A nanobody against a thioredoxin domain-containing protein

The target is a thioredoxin domain-containing protein, and the sequence used here may be only one domain of it. Its binding site combines short helical stretches with loops bearing aromatic and charged side chains.

Target sequence: MKKLTLLLFAFITISISTFAQDTKEAVKIYNPAANAQADLDAAIAKAKKEGKHVFVQVGGNWCSWCIAFHNLVDHTPELKKLLNDNYETVLINYSKENKNEAVLAKLQYPGRFGFPVFLILDGNGRLLHTQNSAYLEEGKGHSVKKVTEFLKNWNVAALKPENNK

The binder is a nanobody (VHH) of 118 residues, starting from this sequence: DVQLVESGGGLVQPGGSLRLSCVASGFLISDADAGWVRQAPGKGLEWVSEIFFFGYIAYADSVKGRFAISRDNAKNTLYLQMNRLKPEDTAVYYCARGERHPREYKYAGQGTQVTVSS

The predicted pose of the binder on its target:
């Protein structure tokens, strides 16, 4: 009687490193075709009516830090509420397609600080502050704490004499 | 000290596929915006695709849906998968590290030739 020897072939599974593929496409938050002066004027008028300041974010869809800041605000409920309660927000495009040179010249060339750059205007359109966003960074993003302090320091309430005694 | 080395170019028929690789040294690919630009014969540089430092991606309209950018942070390597290639995609492809200005790149490699021809 011949004994049948069963040879078990062990299949060695080689783990092939799969390439990581980022699946999230960056959102387009700026409109290069927008009339930036009209948008700014509308935000100023609404801020005056509602007793708010204007928060201006200058940058473009090419700007990773601009989109990172947008995502931080959008994903941080307390920060989003602080911004919406105290400011009328307007995004002003700066890109190869449209540099908005006239509007940005009137705003004292804020691009000299890099992008994103933030501006605070009052309800009469007066430029109160230009913020270099690098001072609001922490690691590979913006700090919720630093952004919160910045927005609280420049809201309407912060500039009232009765809140500075 | 920053270097970018492209590879994976070649001759391919229309409708074919090709995968480009870019090995980075002198910086971490995960810490930067990195992408692909190309130069067709007799033309200027054209932006193709970019991965932002936080992992989000962007494409030129001419390649969206056909090209896929990715990275392997462990290998410090950027990739471009090119599918459904057209004769218009014929160019030298450069890997580049982005700067904080509208699609300006300080560092680029020597490039890899992609030729799409029957």
């Amino acid at each position: 009687m011949k004994k049948l020897t069963l040879l078990l072939f062990a299949f060695i599974t080689i783990s092939i490193s799969t390439f990581a593929q980022d699946t999230k496409e960056a959102v387009k938050i700026y409109n290069p075709a927008a009339n930036a002066q009209a948008d700014l004027d509308a935000a100023i008028a609404k801020a005056k009516k509602e007793g708010k300041h204007v928060f201006v974010q200058v940058g473009g869809n090419w700007c990773s830090w601009c989109i990172a800041f947008h995502n931080l605000v959008d994903h941080t409920p307390e920060l989003k509420k602080l911004l919406n309660d105290n400011y009328e927000t307007v995004l002003i495009n700066y890109s190869k397609e449209n540099k908005n040179e006239a509007v940005l010249a009137k705003l004292q060339y804020p691009g000299r600080f890099g992008f994103p750059v933030f501006l605070i205007l009052d309800g009469n359109g007066r430029l109160l502050h230009t913020q270099n966003s690098a001072y609001l960074e922490e690691g590979k993003g913006h700090s919720v704490k630093k952004v919160t302090e910045f927005l609280k320091n420049w809201n309407v309430a912060a500039l009232k004499p009765e809140n500075n005694k | 000290d920053v270097q970018l080395v492209e590879s994976g170019g070649g001759l391919v028929q229309p409708g074919g596929s090709l995968r480009l690789s870019c090995v980075a040294s002198g910086f971490l690919i995960s810490d930067a915006d990195a992408g692909w630009v190309r130069q067709a014969p007799g033309k200027g540089l054209e932006w193709v695709s970019e991965i932002f430092f936080f992992g989000y991606i962007a494409y030129a309209d001419s390649v969206k849906g056909r090209f896929a950018i990715s990275r392997d942070n462990a290998k410090n390597t950027l990739y471009l998968q090119m599918n459904r290639l057209k004769p218009e995609d014929t160019a030298v492809y450069y890997c580049a590290r982005g700067e904080r200005h509208p699609r300006e790149y300080k560092y680029a490699g020597q490039g890899t030739q992609v030729t799409v021809s029957s």

Numbering runs sequentially along each chain and follows no antibody scheme. At the start, binder F52, F53 and F54 gather around the target helix that carries S64, W65, I67 and A68. Binder Y56 and I57 lie along the target loop containing K24 and A26, while binder R100, P102 and R103 meet the target's aromatic patch of W62, W65 and Y94.

All structures and outcomes are computed rather than measured, with each effect judged by comparing predicted interfaces.

Design 1. The binder receives S30N and I51V. S30 only grazes target K140, and I51 has no lasting target contact. There is reason to expect that the pair makes binding neither stronger nor weaker. N30 and V51 remain just as peripheral, which probably explains the tolerance. The start remains the running best.

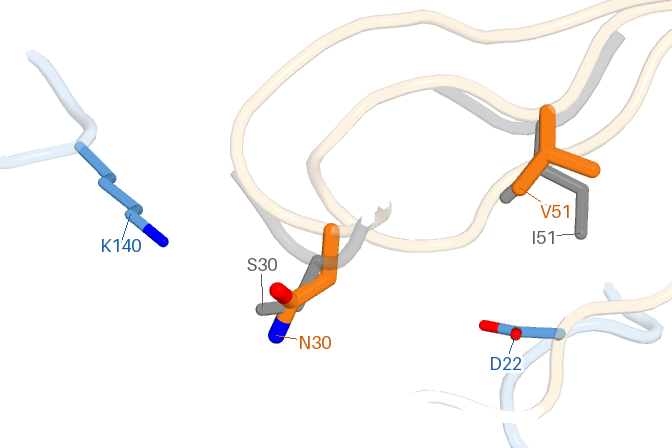
S30N and I51V are shown with target D22 and K140, with old side chains gray, new ones orange and target residues blue. These views use one predicted model apiece and draw its polar contacts as dashes; only those that persist from model to model count as bonds in the text.

Design 2. Y56D replaces a binder tyrosine that rests against target K24 and A26. For binding, the substitution is predicted to be highly beneficial, and it is carried forward. D56 touches the same residues, so the contacts alone do not explain the gain. A compact, negatively charged side chain may suit this lysine-bearing loop better than a bulky ring.

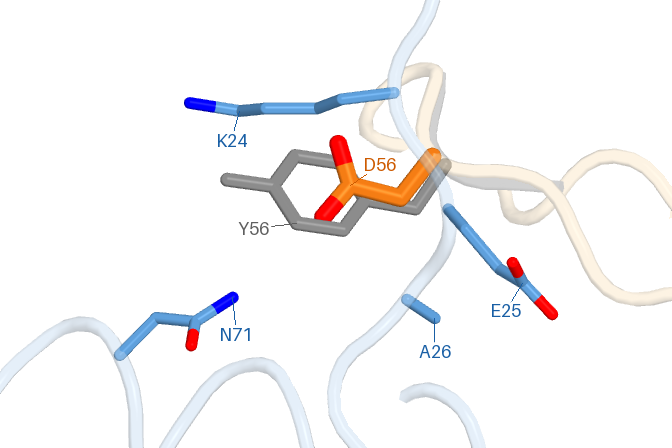
Y56D is shown with target K24, E25, A26 and N71.

Design 3. R100N removes a binder arginine that lies against target W65 and forms a salt bridge with target E137. Against the running best, it is predicted to leave a far poorer binder. No reliable pose emerges. Asparagine is short and neutral, and probably cannot both cover the tryptophan and reach the glutamate.

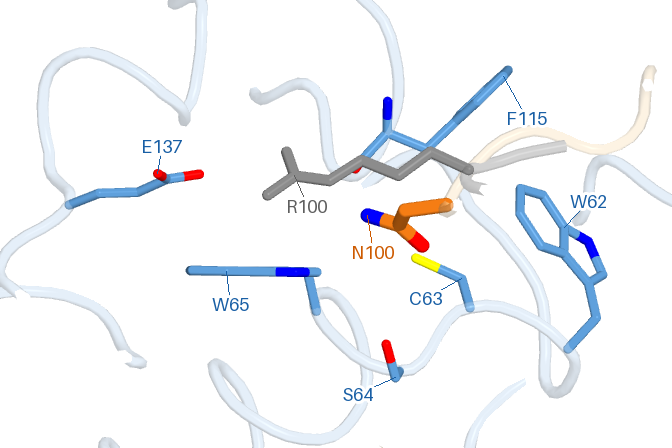
R100N is laid onto the earlier design's pose, with target W62, W65, F115 and E137.

Design 4. F54I alters the binder ring that covers target S64, I67 and A68. There is reason to expect that it makes binding much weaker. The nanobody cannot be placed with confidence. Isoleucine is also nonpolar, which suggests that this helical surface needs the particular shape of phenylalanine.

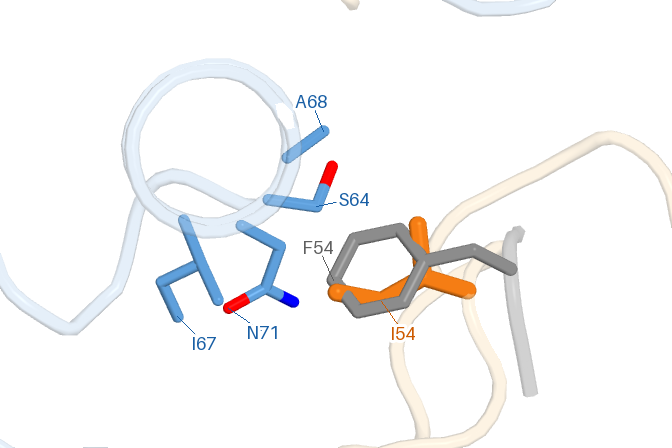
F54I is shown with target S64, I67, A68 and N71.

Design 5. D33F and F53P are made together. Binder D33 hydrogen-bonds to target S64, and binder F53 contacts target S64, W65 and K140. For binding, the pair is computed to be severely detrimental. The resulting pose is uncertain. Loss of the hydrogen bond, loss of the ring or proline's constraint on the backbone could each be responsible.

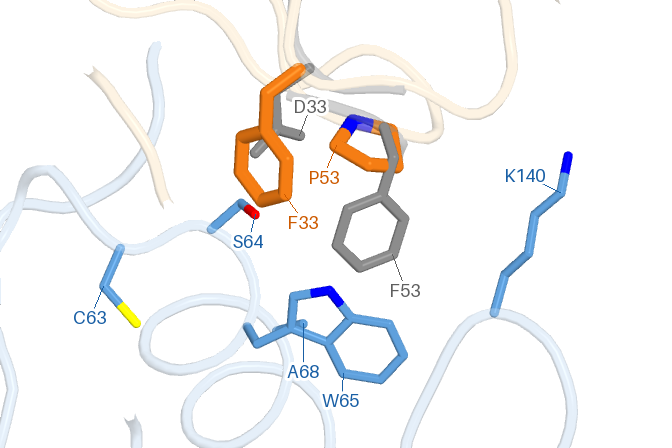
D33F and F53P are laid onto the earlier design's pose, with target S64, W65 and K140.

Design 6. F53M and F54M replace the adjacent binder rings that together touch target S64, W65, I67, A68 and K140. Compared with the running best, the nanobody is predicted to bind far more poorly. Its new contacts cannot be assigned reliably. Flexible methionines may be poor substitutes for flat, rigid rings, though neither substitution is tested alone.

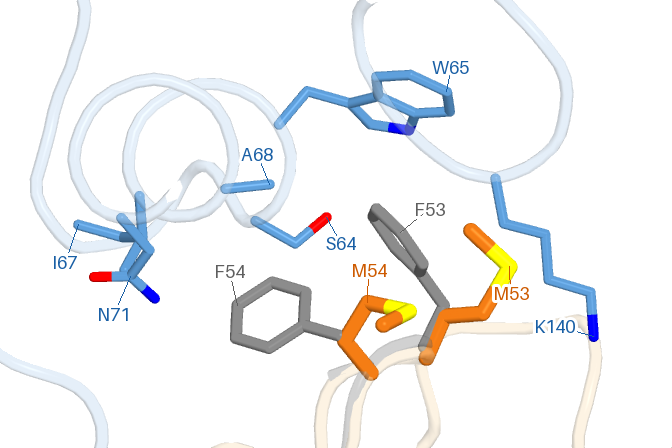
F53M and F54M are laid onto the earlier design's pose, with target S64, W65, I67, A68 and K140.

Design 7. G55K adds a side chain to a binder glycine that brushes target T23. There is reason to expect that it makes binding weaker. K55 makes only a glancing contact with target K24. Repulsion between the lysines, or loss of glycine's backbone freedom, may account for the cost.

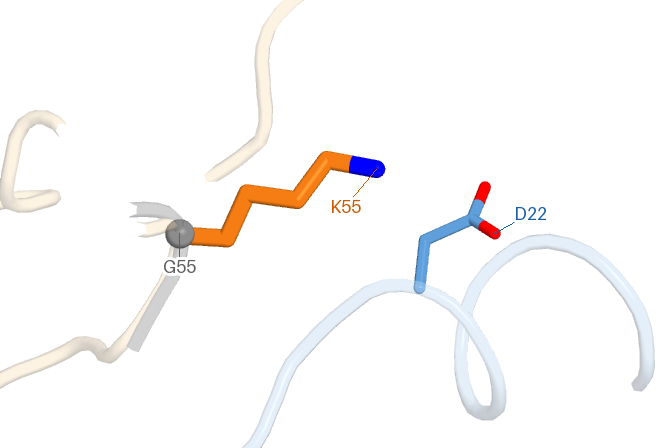
G55K is shown with target D22.

Design 8. R103Y replaces a binder arginine that leans on target W62. For binding, the substitution is predicted to be about neutral, and it is not kept. Y103 touches target W62 and K96, binder P102 gains target F115, and the pose shifts. The added contacts bring no clear advantage, perhaps because the shift offsets them.

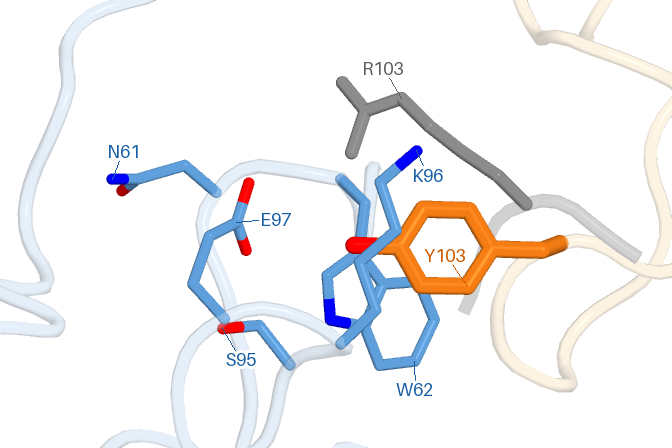
R103Y is shown with target N61, W62, S95 and K96.

Design 9. R103F replaces the same arginine beside target W62. Against the running best, it is predicted to give a better binder, and it is carried forward with Y56D. F103 nestles against target W62, Y94, S95 and K96, while binder I57 gains target E25 and binder P102 gains target F115. Lacking tyrosine's hydroxyl, the ring may settle into this patch more easily.

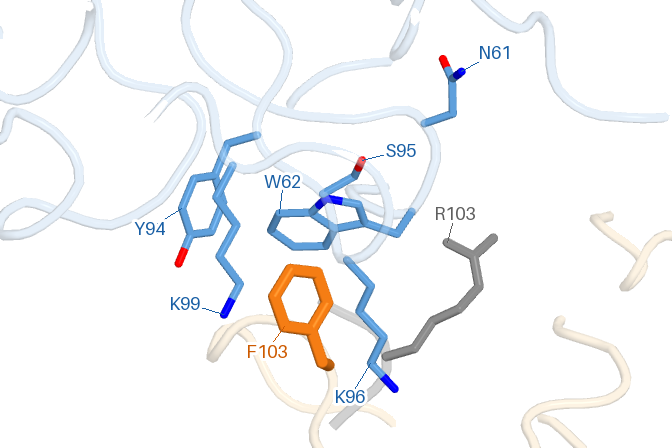
R103F is shown with target W62, Y94, S95 and K96.

Design 10. F54Y adds a hydroxyl to the binder ring seated on target S64, I67 and A68. There is reason to expect much weaker binding. No dependable arrangement of the complex is found. Taken with F54I, this suggests a close fit that accepts neither a branched side chain nor a polar extension of the ring.

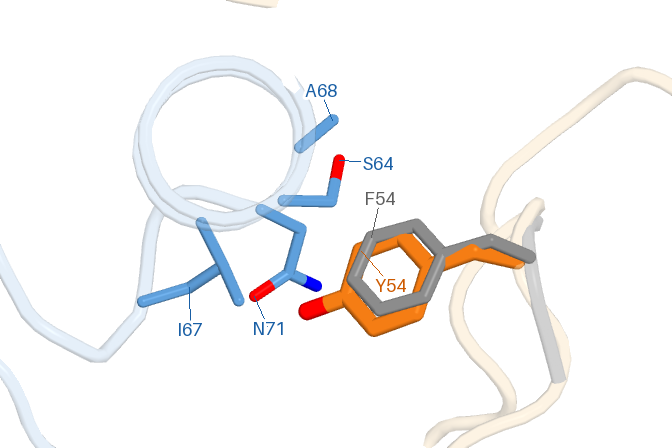
F54Y is shown with target S64, I67, A68 and N71.

Design 11. D33E lengthens the binder aspartate that hydrogen-bonds to target S64. The modelled effect on binding is strongly detrimental. The nanobody's position is left unresolved. Since the charge is preserved, the likely problem is geometric: an extra methylene may misplace the carboxylate or crowd its neighbours.

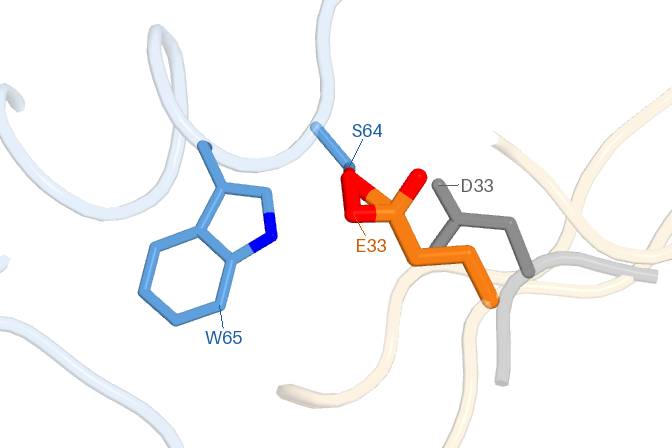
D33E is shown with target S64 and W65.

Design 12. D56E lengthens the binder aspartate lying against target K24 and A26. Against the running best, it is predicted to leave a far poorer binder. E56 merely skims target N71 and the pose shifts. Binder F52 loses target A26, and target E25 loses both its contact with binder I57 and its salt bridge with binder K64. Negative charge alone therefore seems insufficient at position 56, where aspartate's short reach probably matters.

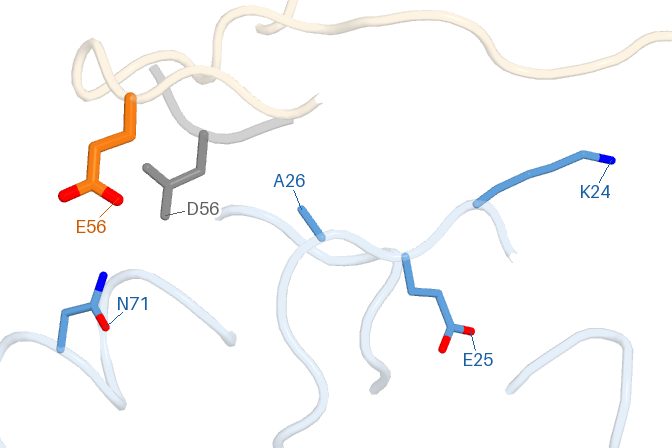
D56E is shown with target K24, E25, A26 and N71.

Design 13. F52Y is combined with D56F. Binder F52 contacts target A26, S64 and I67, and binder D56 contacts target K24 and A26. There is reason to expect that the pair greatly weakens binding. The pose is too uncertain to interpret. Both side chains grow and may crowd target A26, but their effects cannot be separated.

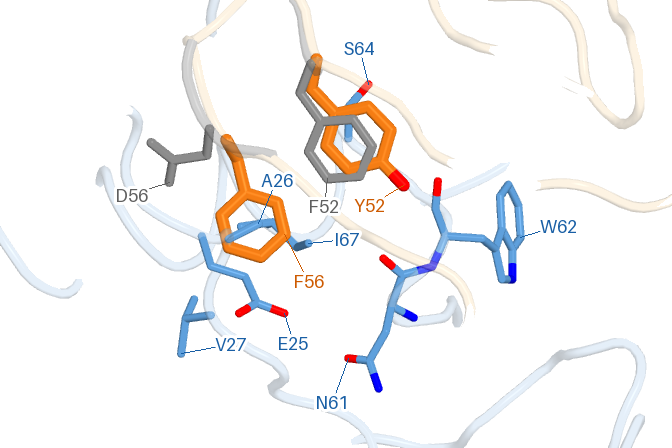
F52Y and D56F are laid onto the earlier design's pose, with target A26, W62, S64 and I67.

Design 14. I57G is combined with P102T. Binder I57 lies against target T23, K24 and E25 and makes backbone-to-backbone hydrogen bonds with K24 and A26. Binder P102 contacts target W62, Y94 and F115. For binding, the pair is predicted to be beneficial, and both substitutions join the running best. G57 keeps the backbone bonds, while T102 only grazes target W62. Target T23 now meets binder I51 and hydrogen-bonds to the backbone of binder I69, and binder F52 exchanges target I67 for W62. Removing the isoleucine side chain may let the target loop settle closer, although neither substitution can be credited alone.

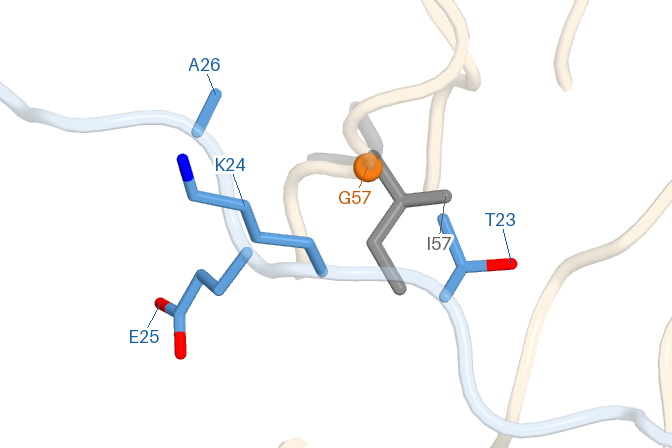
I57G is shown with target T23, K24, E25 and A26.

Design 15. F54Q and F103G replace two binder rings, the first on target S64, I67 and A68, the second on target W62, Y94, S95 and K96. Against the running best, the predicted result is a much poorer binder. Q54 retains target A68 and hydrogen-bonds to the backbone of target K140, but G103 scarcely reaches W62. Binder D56 loses target K24, while binder H101 gains contact with target W65 and hydrogen bonds to F115 and E137. The new polar bonds apparently cannot make up for the lost aromatic surface.

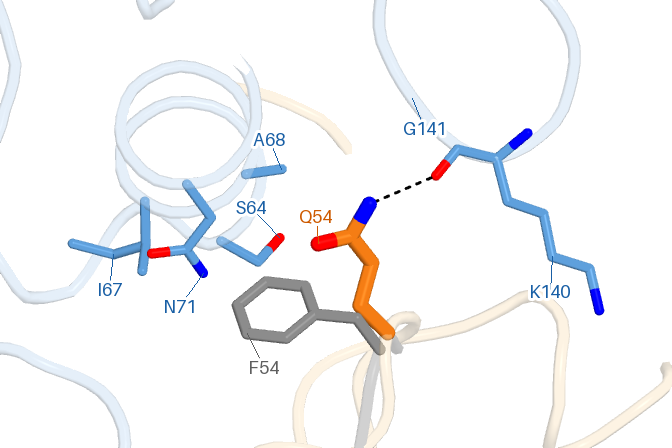
F54Q is shown with target S64, I67, A68 and K140.

Design 16. D31Y is paired with Y59I. Binder D31 rests against target K140, and binder Y59 lightly touches target T23. There is reason to expect that the pair makes binding much weaker. Y31 still meets K140, I59 has no stable target contact, and the pose shifts. Binder F52 regains target I67, binder F103 reaches target K99, and binder K64 moves away from the like charge of target K28. These contacts do not explain the loss, though removing a negative charge beside K140 may contribute.

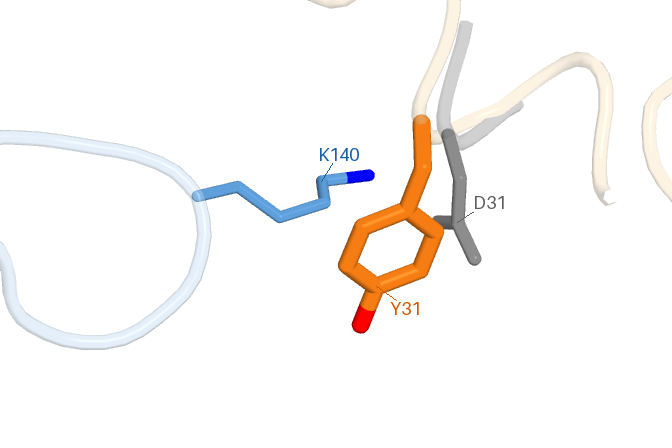
D31Y is shown with target K140.

Design 17. F52T is paired with T102D. Binder F52 contacts target A26, W62 and S64, and binder T102 brushes W62. For binding, the pair is predicted to be highly detrimental. The nanobody adopts a different pose, in which T52 retains only target S64 and D102 hydrogen-bonds to target Y94. Threonine may be too small to bridge the target's loops and helix, but the added charge could also be responsible.

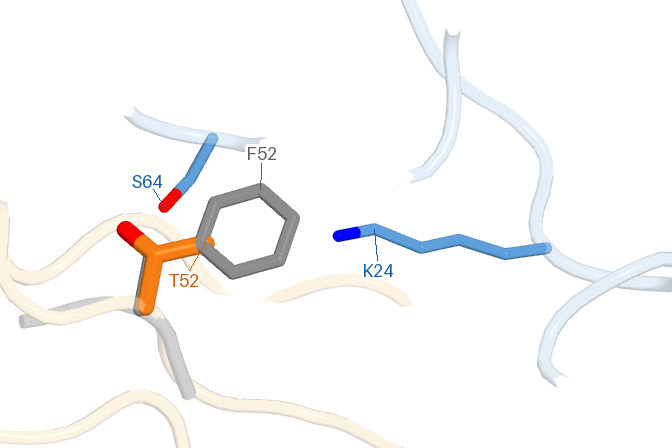
F52T is shown with target K24 and S64, with the old binder laid onto the new pose.

The best design overall is design 14, which carries Y56D, I57G, P102T and R103F. It is predicted to bind far better than the start, and its interface is modelled with confidence.

Final sequence: DVQLVESGGGLVQPGGSLRLSCVASGFLISDADAGWVRQAPGKGLEWVSEIFFFGDGAYADSVKGRFAISRDNAKNTLYLQMNRLKPEDTAVYYCARGERHTFEYKYAGQGTQVTVSS

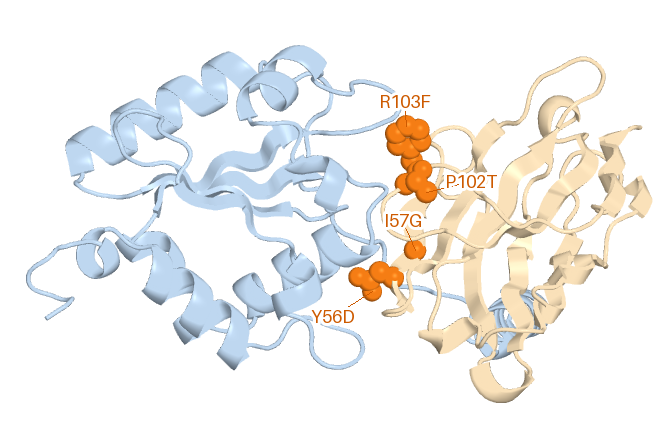
The whole final complex is shown with the target pale blue, the binder pale orange and the side chains that differ from the start as orange spheres.

The predictions favor a binder built around phenylalanines. Binder F52, F53 and F54 surround target S64 and its helix, while binder F103 covers target W62, Y94, S95 and K96. The evidence is firmest at position 54, where isoleucine and tyrosine are both very costly, and at 103, where phenylalanine improves on arginine and tyrosine does not. Support for F52 and F53 comes only from paired substitutions.

Around these rings, the predictions favor charged side chains of particular lengths: aspartate at binder position 33 for target S64, aspartate at 56 beside target K24 and A26, and arginine at 100 for target W65 and E137. Binder position 57 holds the target loop through its backbone, and glycine there is favored in combination with threonine at 102. The changes to avoid are lengthening either aspartate to glutamate, replacing R100 with a short neutral residue, placing lysine at 55, combining D31Y with Y59I, and trading the central rings for smaller, more flexible or more polar side chains.